# Fitting a helical minibinder to a ThiS family protein

How can a small helical protein grip a surface that mixes exposed hydrophobic side chains, polar groups and a tail with little but backbone to offer? The target here is a ThiS family protein from Synechococcus sp. MEDNS5, and the binder has 86 residues. All structures and binding outcomes below are computed predictions, not assay measurements.

Target sequence: MCAILVKILNLMSCTIDLPKIYMQELGLQDKPVISASNLEEVFNFMKITYPSIFDQLFDSTGSAKQYVAIFLNGKNIRDLSISNKLIEDDSIISFMIPIAGG

Starting binder: MSAKEIVKEIAEKYANKFVEIVESGGDSDDAMEAYDDAYYELEEKGLINEEVKDYLVFYFWDSFPPGGAEKSKKKLEKALEKVLNQ

Here is the predicted structure of the unmutated complex.
């Protein structure tokens, strides 16, 4: 498949919904909105752009840490194959993290 | 009512709130407020430890979408019984 054609087809908007405590650590006023075609691209963006937060959310195998859940448009993502899951336009990816009790 | 029954009732009550908030378009902070409420209610009753926190967190994850993870919830309940029957 032509790489140029793939780029033309992959203009999807995705909002990264991070807890306020991480937004404050990053100095962000608004949830980031990025272009991505699948979850792997979103996670790679976070790894490159927000490495300190990425290391708090994911372990060395690339899996979410014990108490972290990832929701795509309100749906809990549980499967290891989810990293290649396609993202629809105006998607929201939410990181759910229990704060009470640390 | 036993400690196990109290933990299960509180987890279910606030997980239902969690689901309602997510389905109504609340963000991660809005949704996790329900978890905070559950945690602090259990803490006030003297029922929080690491294993009860595990139960609470994973009960929340397994409650959305509703009806989706009954086998996993059964495993959580068995683990909880082991801890609280001591």
């Amino acid at each position: 498949m032509c790489a140029i054609l793939v780029k033309i087809l992959n203009l999807m908007s995705c909002t990264i919904d991070l807890p306020k405590i991480y937004m404050q650590e990053l100095g962000l006023q608004d949830k980031p909105v990025i272009s991505a075609s699948n979850l792997e691209e979103v996670f790679n963006f976070m790894k490159i752009t927000y490495p300190s937060i990425f290391d708090q959310l994911f372990d060395s195998t690339g899996s979410a840490k014990q108490y972290v859940a990832i929701f795509l448009n309100g749906k809990n993502i549980r499967d290891l194959s989810i990293s290649n899951k396609l993202i629809e336009d105006d998607s929201i990816i939410s990181f759910m993290i229990p704060i009470a009790g640390g | 009512m036993s400690a196990k029954e109290i933990v299960k009732e509180i987890a279910e009550k606030y997980a239902n709130k969690f689901v309602e908030i997510v389905e109504s378009g609340g963000d991660s902070d809005d949704a996790m407020e329900a978890y905070d409420d559950a945690y602090y209610e259990l803490e006030e009753k003297g029922l929080i430890n690491e294993e009860v926190k595990d139960y609470l967190v994973f009960y929340f994850w397994d409650s959305f979408p509703p009806g989706g993870a009954e086998k996993s919830k059964k495993k959580l309940e068995k683990a909880l019984e082991k801890v609280l029957n001591q």

The site includes the target's strand residues D17, A69, F71 and M96, loops around Y67 and N76, and a tail running through P98, A100 and G101. Each variant makes one or more swaps in the template, the best binder so far, and is compared with it.

## 1. S28N, A31G, Y39Q

Against the template, this variant's predicted binding is far worse. In binder helix 2, S28 hydrogen-bonds to target D17, A31 rests on target M96, and Y39 lies against target A100 and G101. The swaps lengthen the serine, remove a methyl group and replace a ring. No reliable complex emerges, and the loss cannot be assigned to one swap.

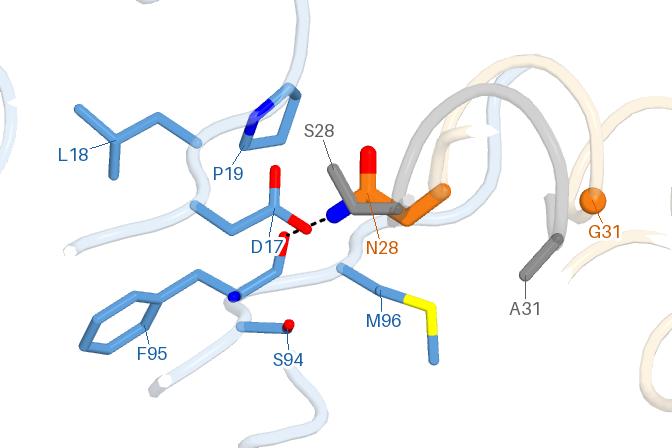
S28N and A31G near target D17 and M96, with old side chains gray, new ones orange and target residues blue. Dashes in these pictures mark polar contacts in a single prediction; the discussion ignores those that don't recur across predictions.

## 2. D36P

D36P likely disfavors complex formation strongly. The template's D36, in helix 2, touches target A100 and hydrogen-bonds to its backbone. Proline cannot make that bond and also lacks the amide hydrogen a helix needs. Damage to the helix could explain why the binder finds no dependable position.

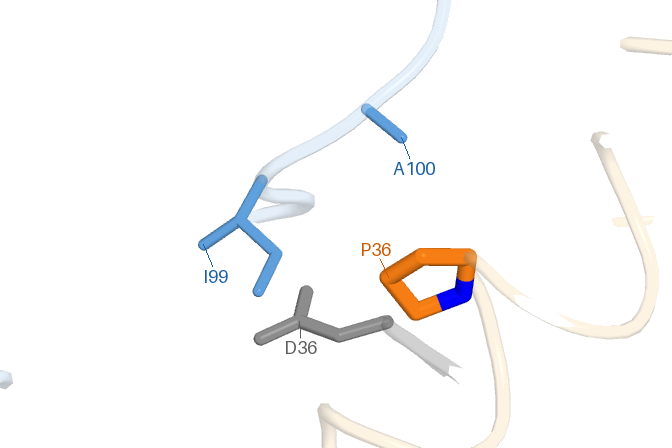
D36P beside target I99 and A100.

## 3. D27I, Y40L, V57F

Here, predicted affinity falls far below the template's. Binder loop residue D27 forms a salt bridge with target K31, although it also lies near the like-charged D17. Binder Y40 touches target A100, and binder V57 touches P98. Losing the charge pair, removing the tyrosine ring or crowding P98 could each contribute, but the modelled complex is too uncertain to tell.

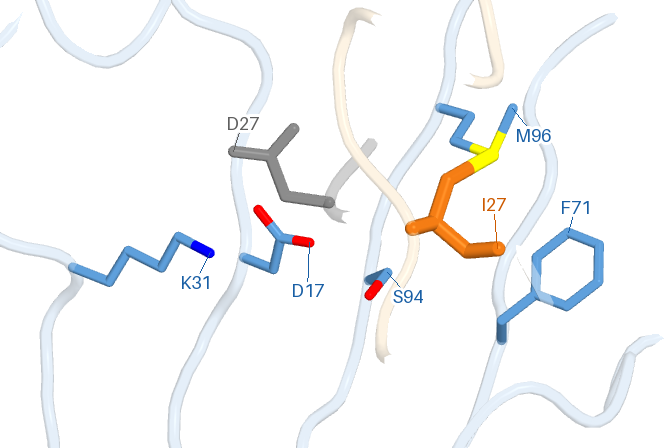
D27I with target D17, K31 and M96.

## 4. M32F, D54E, A69P

This variant is predicted to bind far worse than the template. Binder M32 lies across target M96 and P98, binder D54 hydrogen-bonds to target Y67, and the binder's own A69 only grazes target R78. The variant has no trustworthy placement. A rigid ring may fit poorly where methionine can bend, though the longer acid and new proline are also suspects.

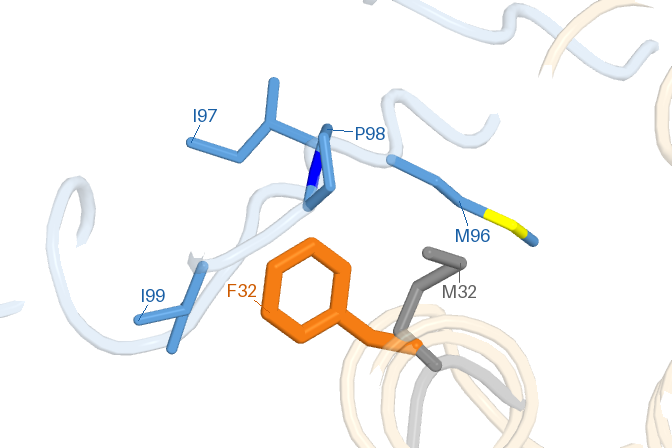
M32F beside target M96, I97 and P98.

## 5. S28I, D29E, Y39L

Together, these swaps likely weaken the complex severely. Isoleucine removes the binder hydroxyl facing target D17. Glutamate lengthens binder D29, which sits against target P19 and bonds to the K20 backbone, while leucine replaces the ring along target A100 and G101. The pose is unresolved, as is each swap's share of the loss.

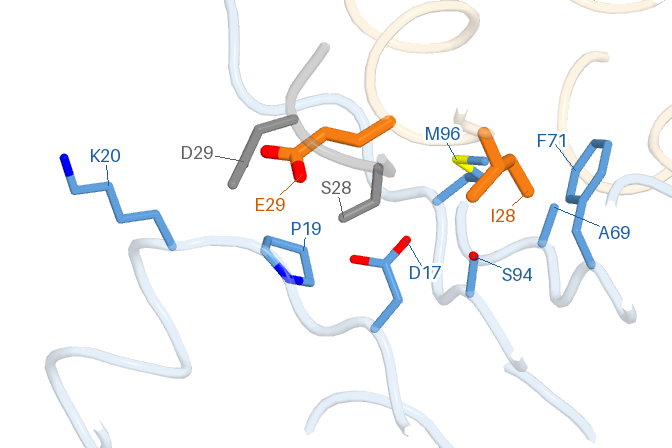
S28I and D29E, laid onto the earlier design's pose, near target D17, P19 and K20.

## 6. F64V

With F64V, predicted affinity improves over the template. In the loop after binder helix 3, phenylalanine touches target F71, G74 and K75; valine keeps F71 and K75 and trades G74 for N76.

Elsewhere, binder F18 and V22 both reach target M96, and V22 adds F71, while a few contacts disappear, including the hydrogen bond from binder D36 to target A100. The smaller side chain plausibly lets helix 1 settle onto the hydrophobic strand surface. This variant becomes the template.

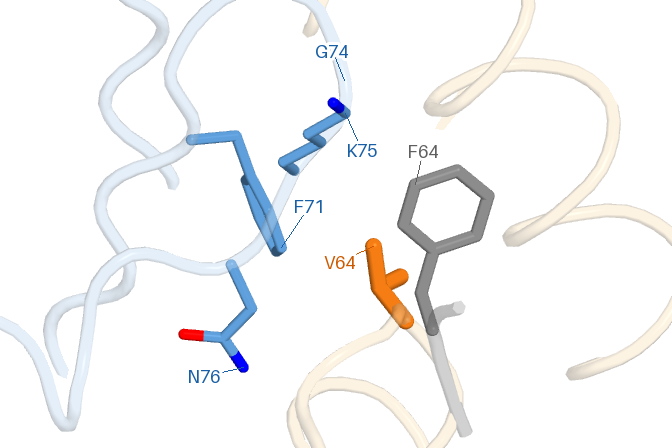
F64V among target F71, G74, K75 and N76.

## 7. M32F, W61V, P66H

Predicted binding for this variant is far poorer than the template's. Binder W61 covers target A69 and M96 and hydrogen-bonds to the Y67 backbone; valine offers neither that reach nor the indole NH. Binder M32 on target M96 and binder P66 on target N76 change too. With no credible pose, the loss of tryptophan is a plausible but unproven cause.

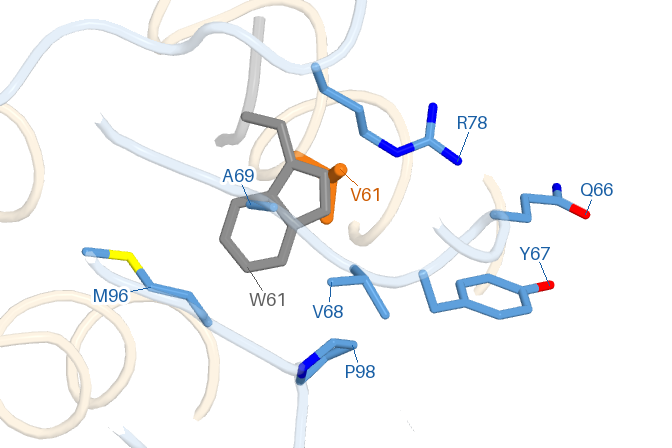
W61V near target Y67, A69 and M96.

## 8. A31G

A31G alone likely disfavors complex formation. The binder's alanine methyl sits on target M96, whereas glycine hardly reaches it. A new contact between binder M32 and target I97 apparently does not compensate. Lost packing and glycine's poor helix-forming tendency may both matter. The drop is smaller than in variant 1, suggesting that the other swaps there also did harm.

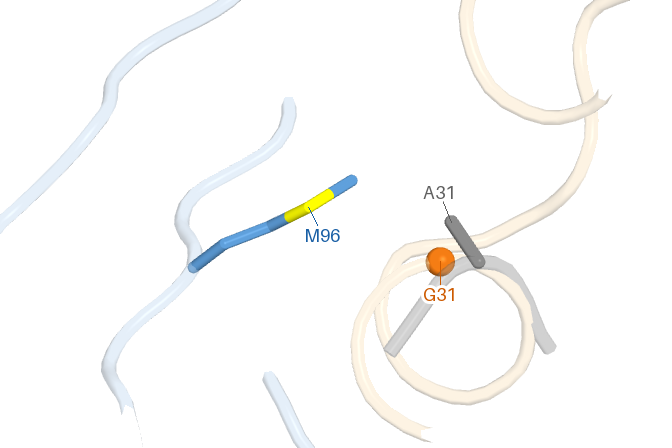
A31G facing target M96.

## 9. Y35W, D54Q, V57I

This combination raises predicted affinity above the template's. Binder W35 keeps the tyrosine's contact with target P98 and extends to A100. In helix 3, Q54 stays against target Y67 without the aspartate's hydrogen bond, and I57 touches Y67 and P98 as valine does.

A broader ring and an extra carbon may fill the space around P98 more fully, but no swap can be credited alone. Isoleucine is also a smaller step than the phenylalanine in variant 3. All three swaps join F64V in the template.

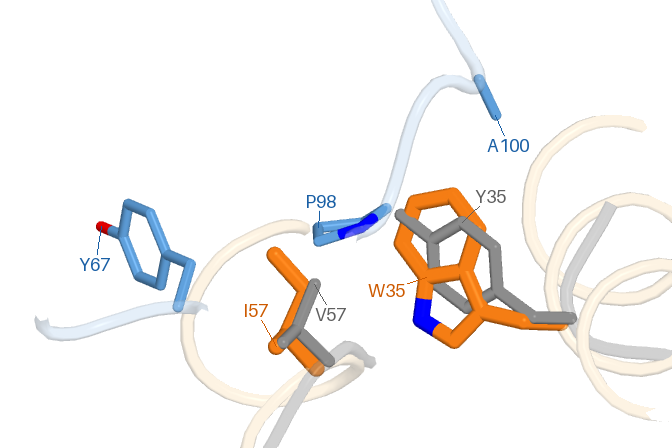
V57I and Y35W around target Y67, P98 and A100.

## 10. F18W

Compared with the template, F18W is predicted to bind far worse. Both rings touch target F71 and M96 from binder helix 1. However, binder W61 loses its bond to the target Y67 backbone, and binder V64 leaves target K75 and N76. The larger indole probably displaces its neighbors, a cost that a new bond from binder E50 to target Y67 does not appear to repay.

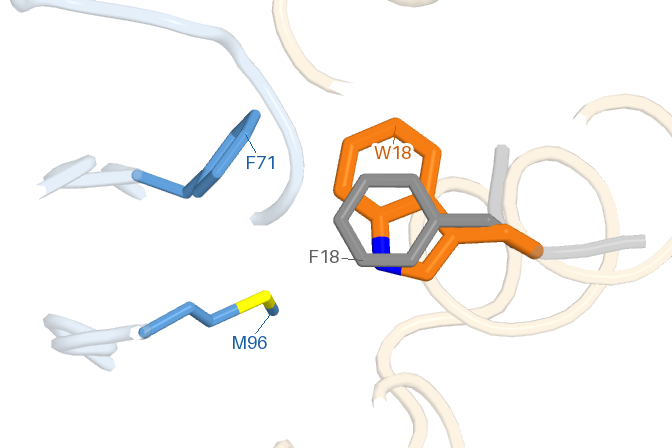
F18W against target F71 and M96.

## 11. P65L

P65L likely carries a large binding penalty. The backbone of binder P65 hydrogen-bonds to that of target N76, while leucine only brushes this residue. Binder W61 also loses its bond to target Y67, and binder V64 leaves target K75. Proline's restricted geometry may hold the loop in the shape these contacts need.

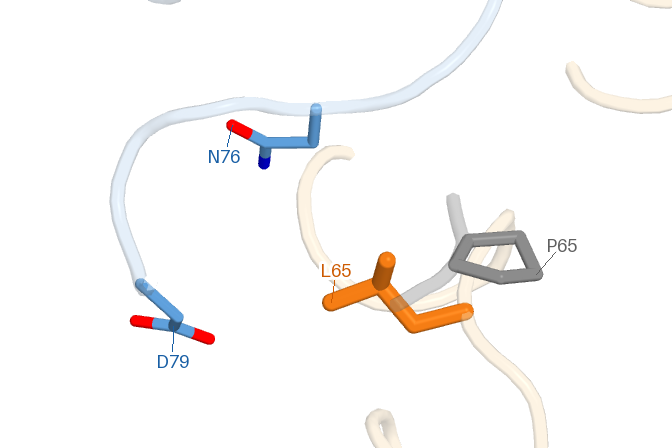
P65L near target N76 and D79.

## 12. E23D, Y39R, Y40W

Predicted affinity drops sharply from the template's. Binder R39 touches target G101 and bonds to its backbone, but gives up A100. Binder W40 loses both the tyrosine's contact with A100 and its bond to G101, and binder D23 loses a marginal touch on target G74. Some packing on target M96 and P98 goes too. A looser hold on the tail is a reasonable explanation, though the swaps are not separated.

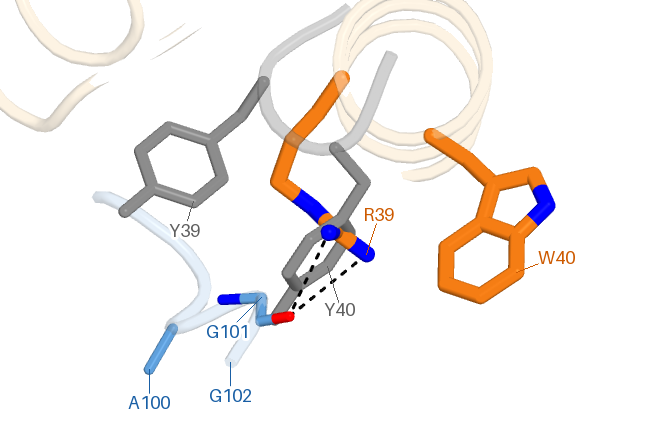
Y39R and Y40W along target A100, G101 and G102.

## 13. S28M

This variant's predicted binding is far weaker than the template's. At the start of binder helix 2, methionine touches target S94 and M96 but loses the serine's side-chain and backbone hydrogen bonds to D17. The salt bridge from binder D27 to target K31 also breaks. Along with the asparagine and isoleucine variants, this suggests a need for a side chain that is both small and polar.

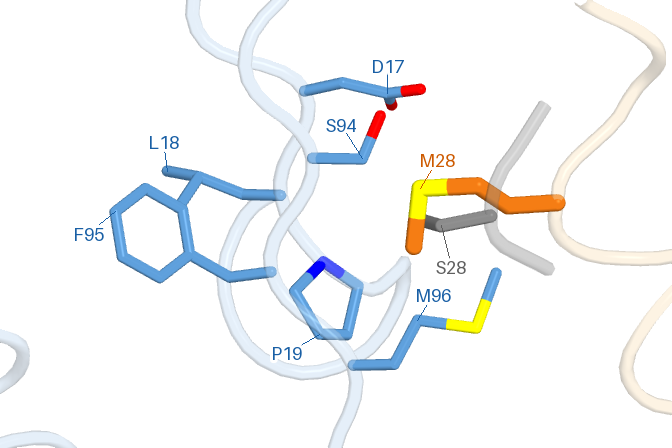
S28M among target D17, S94 and M96.

## 14. F18M, V22M, F58L

These swaps likely disfavor complex formation by a wide margin. Binder M18 no longer holds target F71 or M96, while binder M22 keeps the valine's partners, F71, G74 and M96. Binder L58 retains target Y67 but loses Q66. Removing two aromatic rings may leave the interface underfilled, although the individual effects are unknown.

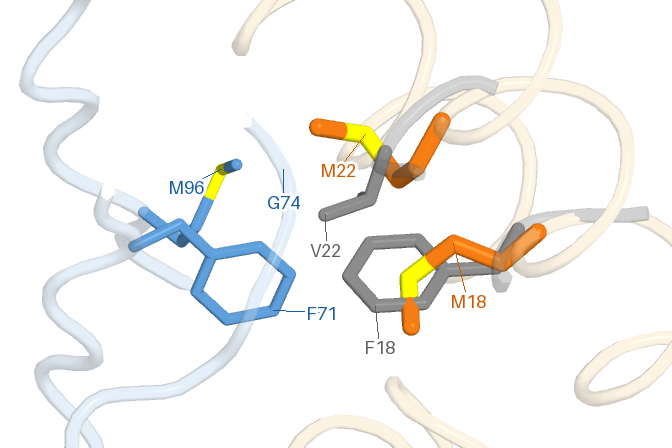
V22M and F18M near target F71, G74 and M96.

## 15. Y39F

With Y39F, predicted affinity is lower than the template's. Only a hydroxyl is removed, yet the ring loses steady contact with target A100 and G101. Binder W35 also leaves A100 and gains target M96. The hydroxyl may help seat the ring beside the polar tail backbone, but no hydrogen bond from it is seen, so the contacts do not fully explain the result.

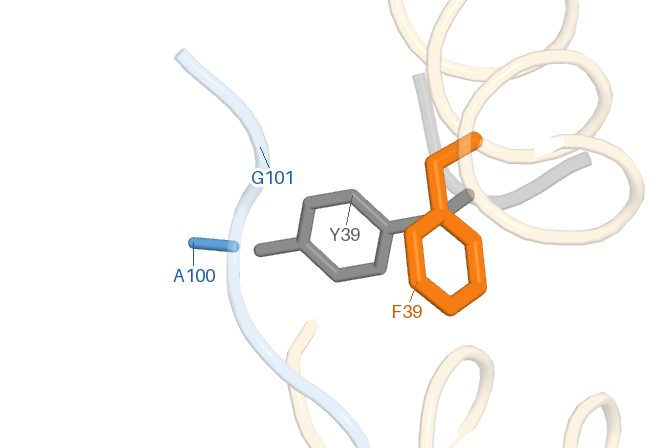
Y39F beside target A100 and G101.

## 16. M32E

M32E is predicted to bind far worse than the template. The binder's glutamate still touches target M96 and gains a hydrogen bond to the I97 backbone, but loses P98. Placing a charge against this hydrophobic patch probably costs more in lost hydration than the bond returns.

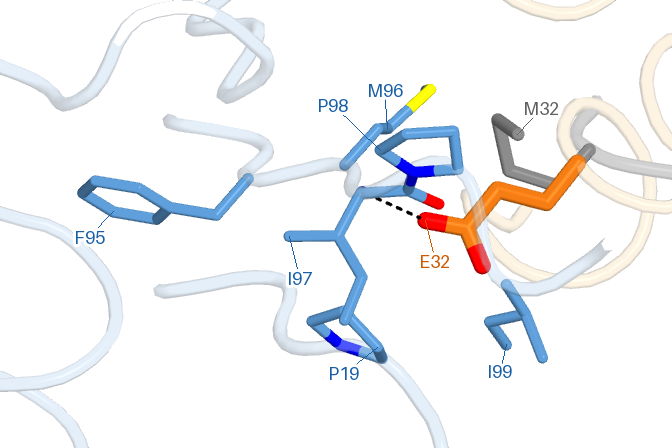
M32E near target M96, I97 and P98.

## What the predictions favor

The best design is variant 9, carrying Y35W, D54Q, V57I and F64V. It is predicted to bind far better than the starting binder, with a confidently modelled interface.

Final binder: MSAKEIVKEIAEKYANKFVEIVESGGDSDDAMEAWDDAYYELEEKGLINEEVKQYLIFYFWDSVPPGGAEKSKKKLEKALEKVLNQ

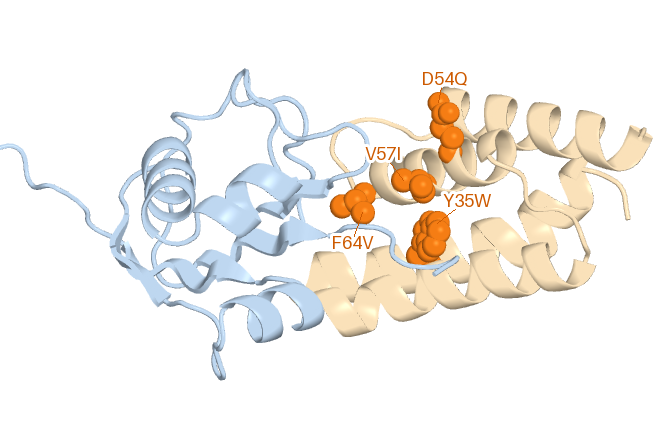
The final complex, with the target pale blue, the binder pale orange and side chains that differ from the start as orange spheres.

The predictions favor closely fitted nonpolar side chains over target F71, M96 and P98: phenylalanine at binder position 18, valine at 22, alanine at 31, flexible methionine at 32 and compact valine at 64. Binder W35 and I57 flank target P98, with Q54 beside target Y67, and these three are supported only as a set.

Around that patch, the favored binder meets the target's polar groups precisely. S28 bonds to target D17, W61 to the Y67 backbone, and P65 pairs backbone to backbone with N76. Binder Y39 and Y40 line the target's tail, although the evidence for Y40 and W61 comes only from combined swaps.

The predictions argue against extra bulk at binder positions 18 and 28, a negative charge at 32, glycine at 31, proline at 36, and removing the Y39 hydroxyl or the P65 ring. Across this site, they favor side chains that fit without dislodging neighboring contacts.